How does a nanobody grip a surface where a few hydrophobic and aromatic side chains lie among acids, bases and amides? That is the problem posed by this site on a bacterial ABM domain-containing protein, which spans both helices and strands. All structures and outcomes here come from prediction, not measurement.

The target sequence is: MSIGRVTVLEFQSPEDVDAAEAYYEKIRDQAFPTLELVLNIRTGPTSLMSIATYPSYDAAARNLPARQVFQKEVRARVTDTFYHEGDITYFFQNAVPVVEKERQP

The starting nanobody is: QVQLQESGGGLVQAGGSLRLSCKASGIILSNFDVTWYRQAPGKERELVALIFGSGSRYTVDSVKGRFTISRDNVQNTVYLEMNNLKPEDTAVYYCNAFGFRLADEYWGQGTQVTVSS

Predicted structure:
Amino acid sequence: MSIGRVTVLEFQSPEDVDAAEAYYEKIRDQAFPTLELVLNIRTGPTSLMSIATYPSYDAAARNLPARQVFQKEVRARVTDTFYHEGDITYFFQNAVPVVEKERQP
Amino acid sequence: QVQLQESGGGLVQAGGSLRLSCKASGIILSNFDVTWYRQAPGKERELVALIFGSGSRYTVDSVKGRFTISRDNVQNTVYLEMNNLKPEDTAVYYCNAFGFRLADEYWGQGTQVTVSS
């Protein structure tokens, strides 16, 4: 069954959060081919919570070397981190796309 | 000085059992993702089992139900319990520790497992 990994990161600066996300976007499709969904939440100016989902622990484990490369690349930007992973036991998504980009005047 | 020391390998008959140990000094293994890899002659190194720093565990399908990974925080040791061993399990088994906080990575020297038919 699907699993989720929750990673919480504290960065040196807001610019470091931006840089880490830009790097992730650049490599995401090549590095993490089994990824189903990733959701990043800025919980503060230098704080990021990332939720990634995979169809199984096997699928997530196949991406482990690439995840470690990412962690090494962003290491200098990060001051603290922790993570948890486990089975996704409840999922609901409304049909309304609340995460669509807001139009600017 | 960080060291990972594997032990518990050896020669065993098919159907037999072994327990591999990866004992660490210089780091606390519960702060690391710890992975057992194996490499058979002429083959690429492959992931076998993983215990995350959180304690969540994973084994690949080819050994699921036969191999179990575990951690003893008092002994600072990760184990691989291998049951119902088959000749295709013959390989050098390596312990790897990867620290998410510092992105530091350590490898043991490996321990040979040989399963005779």

Numbering is sequential along each chain, with no antibody scheme. Mutations are always in the binder, and each design is made from and compared with the parent, the best design so far.

What does D33W/G53A do? It is strongly disfavored by the calculation. In the parent, D33 in CDR1 and the backbone of G53 in CDR2 both hydrogen-bond to target Y83. The mutant has no reliable pose, perhaps because the added bulk crowds that tyrosine while removing a carboxylate partner.

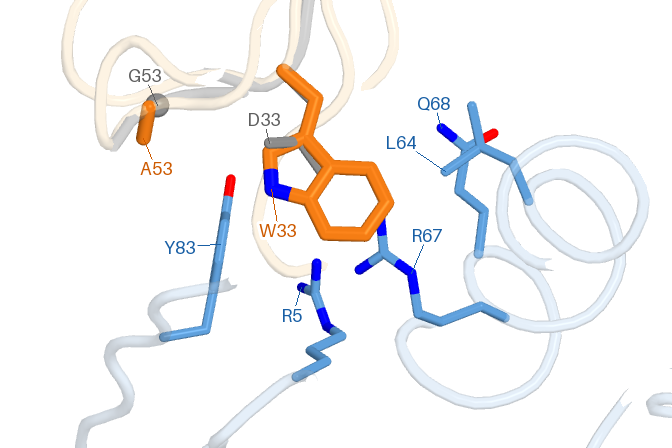
D33W/G53A is overlaid on the parent's pose, with old side chains gray, new ones orange, and target residues including L64, Q68 and Y83 blue. Here and below, any dashes link polar atoms that lie close in one sampled model; the text goes by what most predictions agree on, which may be fewer bonds.

How does T35E/S54R fare? It underperforms badly in silico. Binder T35 only grazes target L64, while S54 hydrogen-bonds to target E85. Arginine might seem to suit that acid, but the mutant cannot be placed with confidence, and a charge near L64 may be costly.

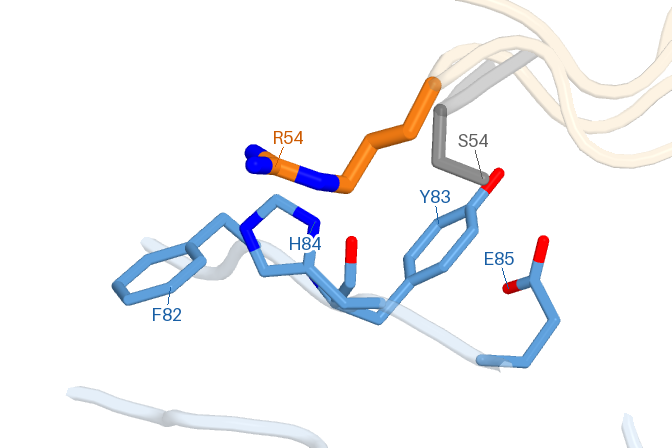
S54R is overlaid on the parent's pose beside target Y83, H84 and E85.

What about L50E/F100I? The calculation disfavors it. L50 in CDR2 rests against target L64, and F100 in CDR3 against target Y83. No dependable pose emerges, but charging one hydrophobic contact and removing the ring from another could each hurt.

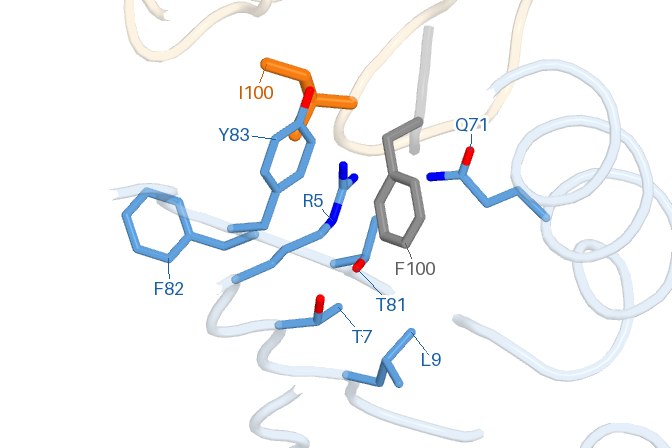
F100I is shown with target Q71, F82 and Y83.

What follows from D33G/S56D? It is heavily disfavored. Glycine removes the side chain that bonds to target Y83, and aspartate replaces a serine that bonds to target E85. Repulsion between the acids is plausible, though the mutant's placement is uncertain.

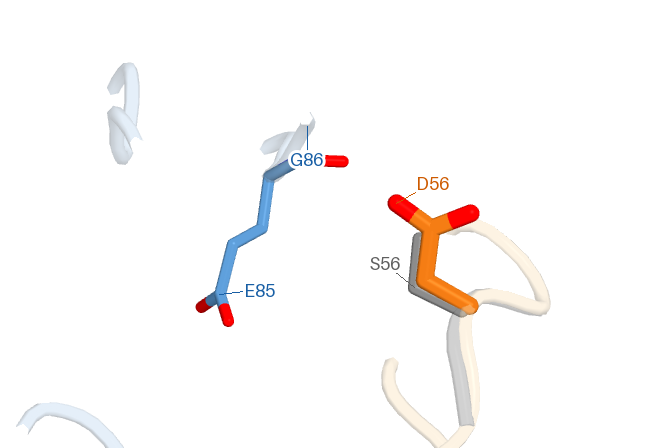
S56D is shown with target E85 and G86.

How does G53N/Y58R compare? It falls far below the parent in silico, with no trustworthy pose. Binder Y58 in CDR2 lies across target Y57, D58 and A61 and hydrogen-bonds to that aspartate. Arginine may replace the flat ring poorly, and asparagine may disturb the backbone bond from position 53 to target Y83.

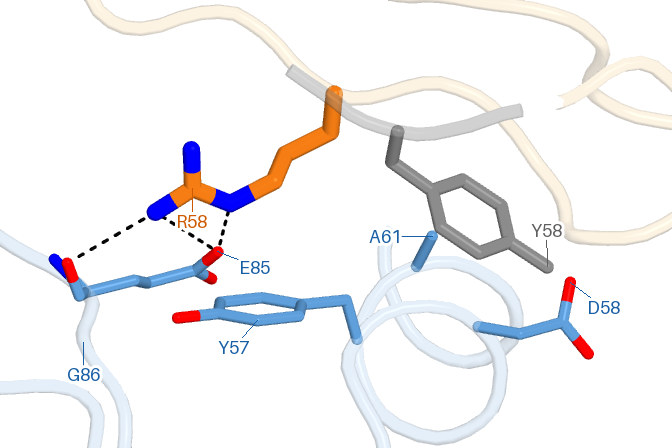
Y58R is shown with target Y57, D58 and A61.

What happens with R101Q/L102Y in CDR3? It outperforms the parent in silico and replaces it. The salt bridge from R101 to target D80 becomes a glutamine hydrogen bond with packing, so a neutral partner appears sufficient. Y102 brushes target T79 as well as R75, while binder S54 and S56 lose their bonds to target E85. Neither mutation can be credited alone.

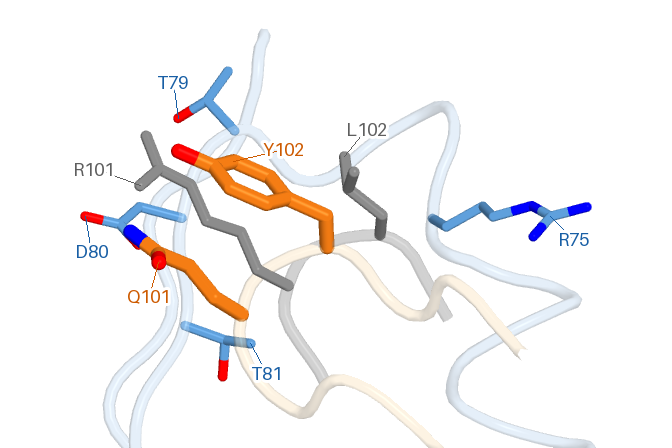
R101Q/L102Y is shown with target R75, T79 and D80.

Where does F98L/Y102Q lead? The calculation strongly disfavors it and settles on no pose. F98 in CDR3 lies against target Q68, Q71 and K72, whose methylene groups can support a ring. Leucine probably covers them less well, though the light contacts of Y102 may matter too.

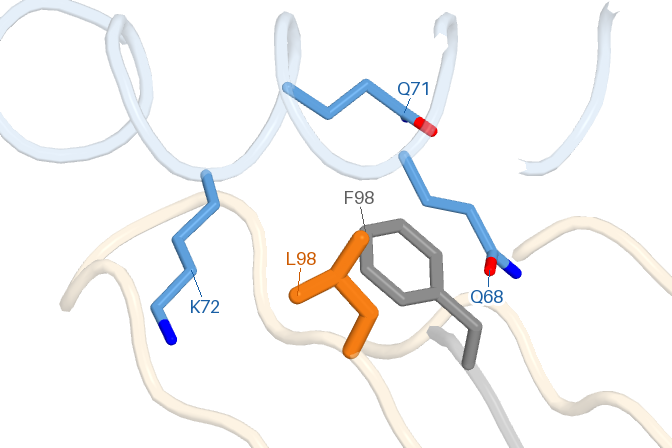
F98L is shown with target Q68, Q71 and K72.

And S56R/F98N? It underperforms by a wide margin. Binder S56 now only skims target Y57 and E85, whereas F98 is seated on the helix. Exchanging that ring for a small amide is the likelier cause, although there is no reliable mutant pose to inspect.

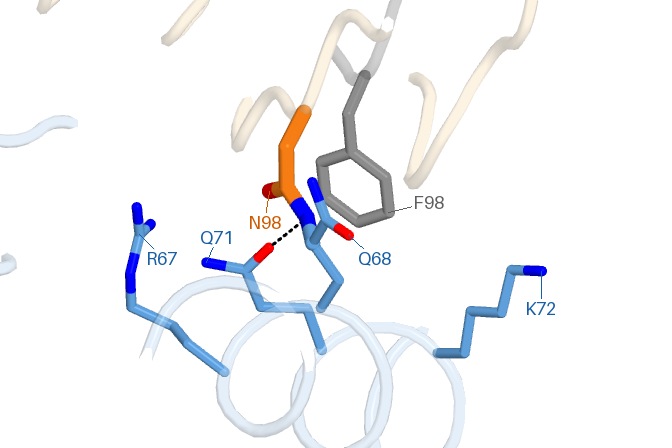
F98N is shown with target R67, Q68, Q71 and K72.

What is the effect of T35G/Y102F? It is disfavored. Position 35 loses its faint touch on target L64, and position 102, without its hydroxyl, no longer reaches target T79. Binder S54 and S56 regain their bonds to target E85, so the contacts do not readily explain the decline.

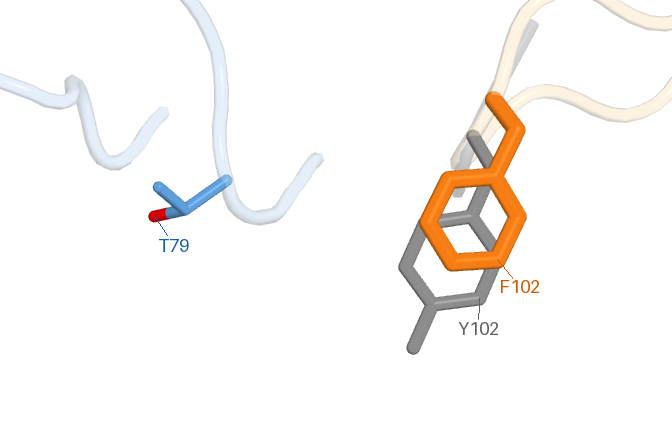
Y102F is shown with target T79.

How does F52M/R57T in CDR2 perform? It is favored by the calculation and becomes the parent. F52 lay on target Y83 and E85, whereas M52 meets target A61, and T57 now grazes target D58. Binder D33 shifts its packing from target Y83 to L64, and S56 again bonds to target E85. Target D58 loses its bond to binder Y58 but also escapes the nearby charge of binder D61. The gain may lie in this overall resettling.

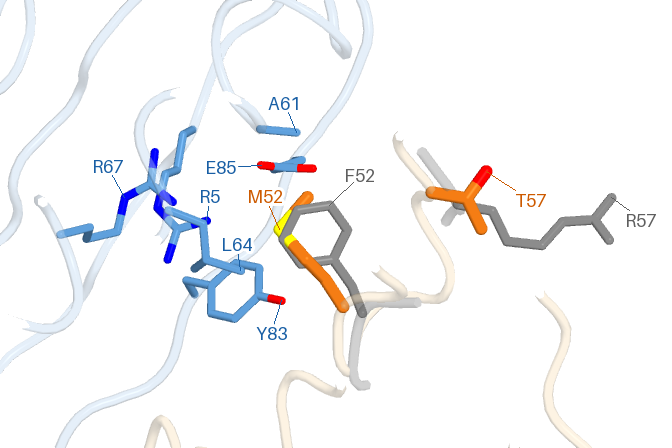
F52M/R57T is shown with target A61, L64, Y83 and E85.

What comes of D33L/Y58K? It underperforms severely, and its placement is unresolved. Leucine cannot keep the hydrogen bond from D33 to target Y83. Lysine lacks the ring that Y58 spreads over target D58, A61 and R62, and might be repelled by that arginine.

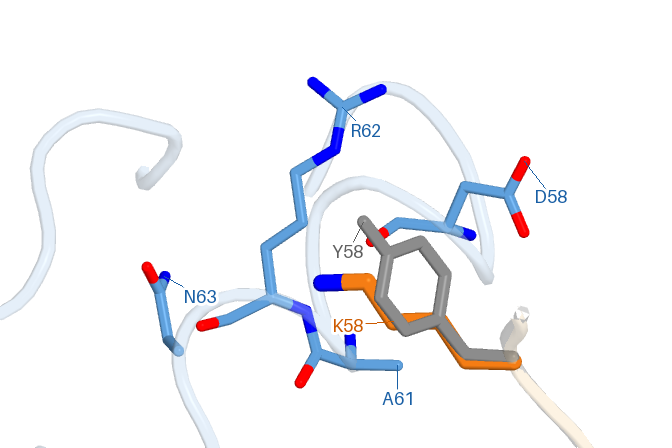
Y58K is overlaid on the parent's pose beside target D58, A61 and R62.

Does M52V/Q101S help or hurt? It is strongly disfavored. V52 contacts target L64 and Y83 instead of A61, and S101 loses the hydrogen bond to target D80. The binder shifts, with D33 trading its bond to target Y83 for a salt bridge to R67. The shorter side chains may lack the reach to hold the earlier arrangement.

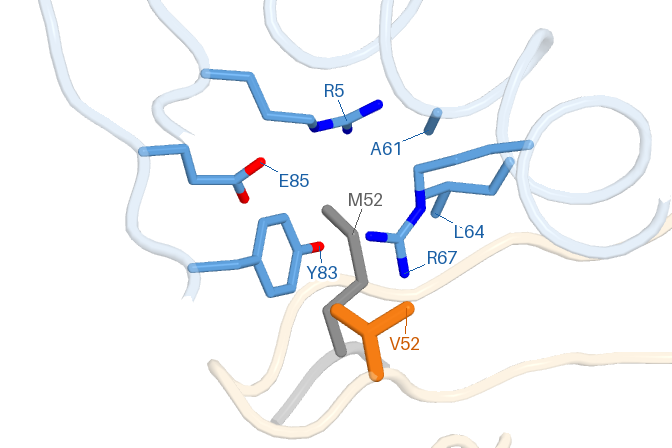
M52V is shown with target A61, L64 and Y83.

What does S56R/F100W bring? It outperforms in silico, and both mutations are kept. R56 turns a hydrogen bond with target E85 into a salt bridge and leans on target Y57. W100 only brushes target Q71 and T81, where F100 sat against F82 and Y83. The contacts point to arginine without isolating it, and suggest that F98N was the trouble in S56R/F98N.

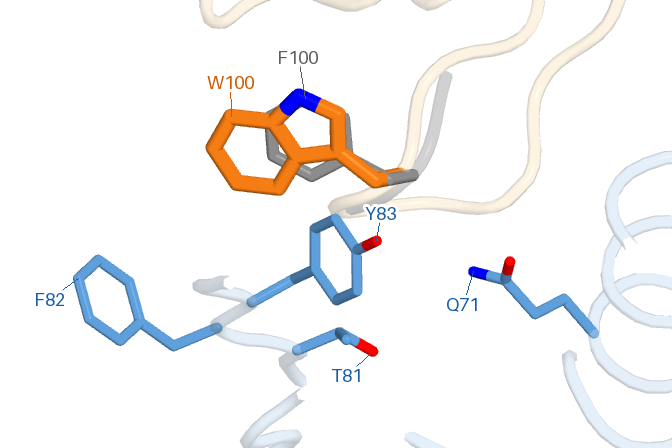
F100W is shown with target Q71, T81, F82 and Y83.

How does R56G/F98R turn out? The calculation disfavors it sharply. Glycine gives up the salt bridge to target E85, and R98 keeps target Q68 but loses Q71 and K72, possibly repelled by the lysine. The pose moves, breaking the salt bridge between binder K64 and target D58.

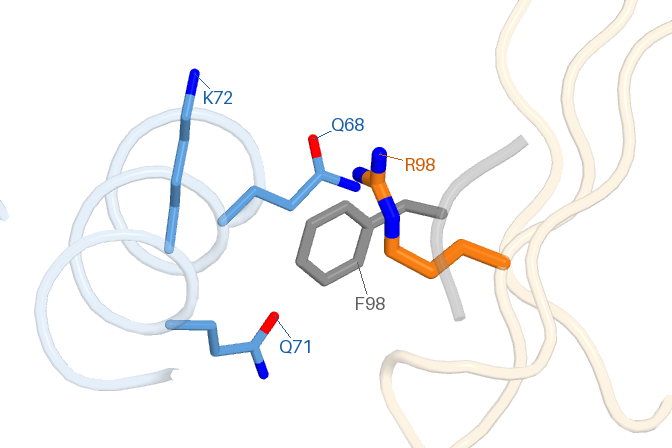
F98R is shown with target Q68, Q71 and K72.

What about L50I/G53S in CDR2? It is favored and becomes the parent. I50 sits on target L64 as leucine did, and position 53 has no lasting contact before or after. The benefit may be indirect, since binder D33 gains a hydrogen bond to target Q68 and M52 now reaches target L64.

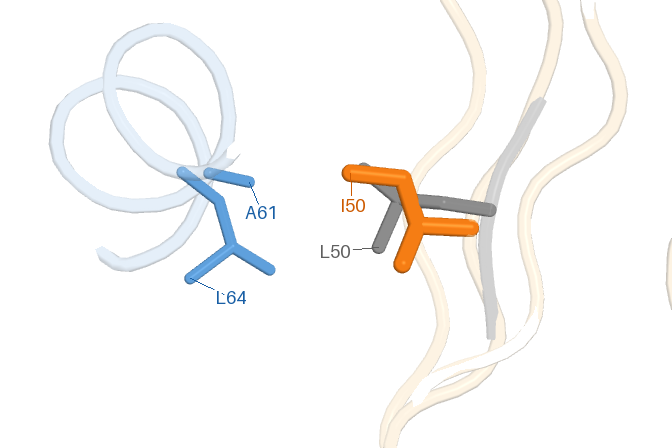
L50I is shown with target A61 and L64.

How does Y58V/F98T fare? It greatly underperforms, with no credible pose. Binder Y58 covered target D58, A61 and R62, and F98 covered target Q68, Q71 and K72. Small branched side chains probably cannot span those patches.

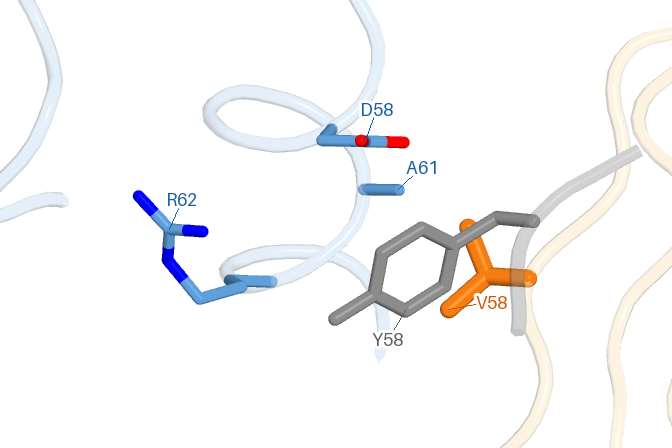
Y58V is shown with target D58, A61 and R62.

What results from R56Y/D104R? It underperforms in silico. Y56 stays against target Y57 and hydrogen-bonds to target D58, but forfeits the salt bridge to E85. In CDR3, R104 brings a positive charge near target R75. Either electrostatic change could account for the loss.

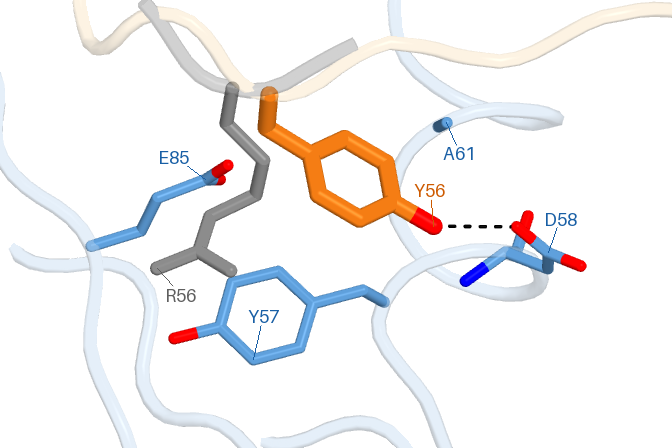
R56Y is shown with target Y57, D58 and E85.

And D33G/Y102W? It is heavily disfavored by the calculation. G33 loses the bond to target Q68, W102 only skims target R75, T79 and D80, and binder A103 comes away from target K72. The larger ring apparently offers little in return.

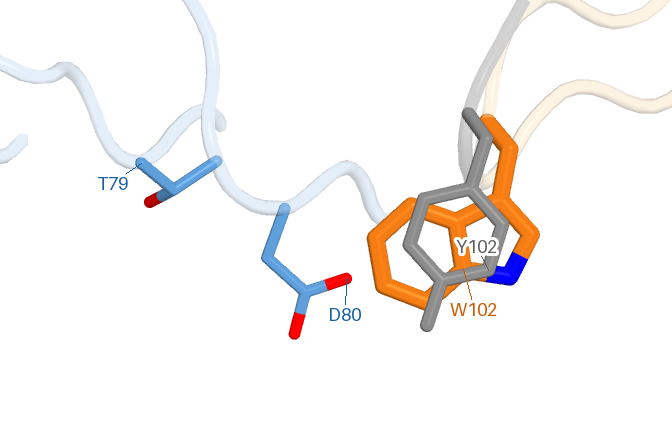
Y102W is shown with target T79 and D80.

What does F98W/A103G do? It falls well short of the parent in silico. W98 retains the contacts with target Q68, Q71 and K72, but G103 loses alanine's packing on the helix and its backbone bond to target R75. Binder D33 also loses its bond to target Q68. A looser loop, an oversized ring or both could be responsible.

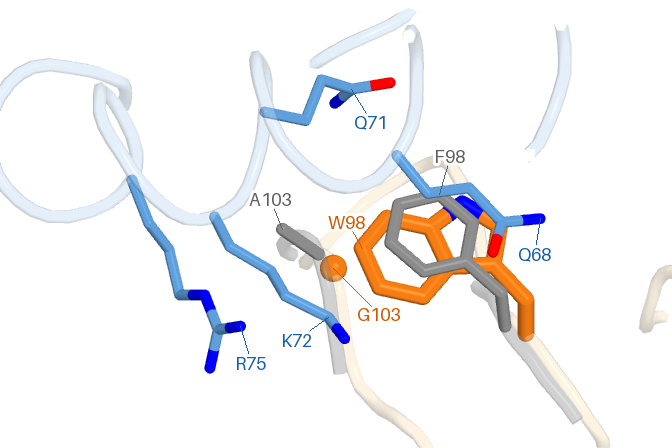
F98W/A103G is shown with target Q68, Q71, K72 and R75.

The best design overall carries L50I/F52M/G53S/S56R/R57T/F100W/R101Q/L102Y. It far outperforms the start in silico and has a confidently predicted interface, in which W100 now nestles among target L64, R67, Q68, Q71 and Y83.

Its sequence is: QVQLQESGGGLVQAGGSLRLSCKASGIILSNFDVTWYRQAPGKERELVAIIMSSGRTYTVDSVKGRFTISRDNVQNTVYLEMNNLKPEDTAVYYCNAFGWQYADEYWGQGTQVTVSS

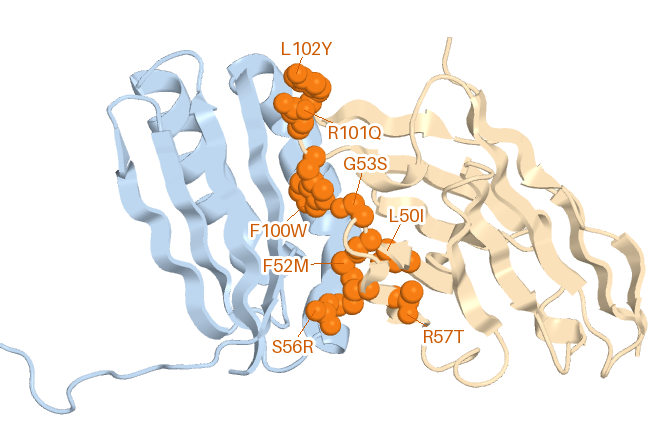
The whole final complex shows the target in pale blue, the binder in pale orange, and side chains that differ from the start as orange spheres.

The predictions favor a binder that lays aromatic rings on this target's helices: tyrosine at 58, phenylalanine at 98 and tryptophan at 100. They favor hydrophobic side chains, I50 and M52, over target L64, and a compact A103 against target Q71, K72 and R75. Around these sit matched polar partners: binder D33 for target Q68, R56 for target E85, K64 for target D58, Q101 for target D80 and E105 for target K72.

Because the mutations come in pairs, single-position lessons remain inferences. Still, every design that replaces binder D33, Y58 or F98 is strongly disfavored. The predictions also argue against acids facing target L64 or E85, a positive charge beside target R75, and shorter side chains in place of binder M52, Q101 or A103.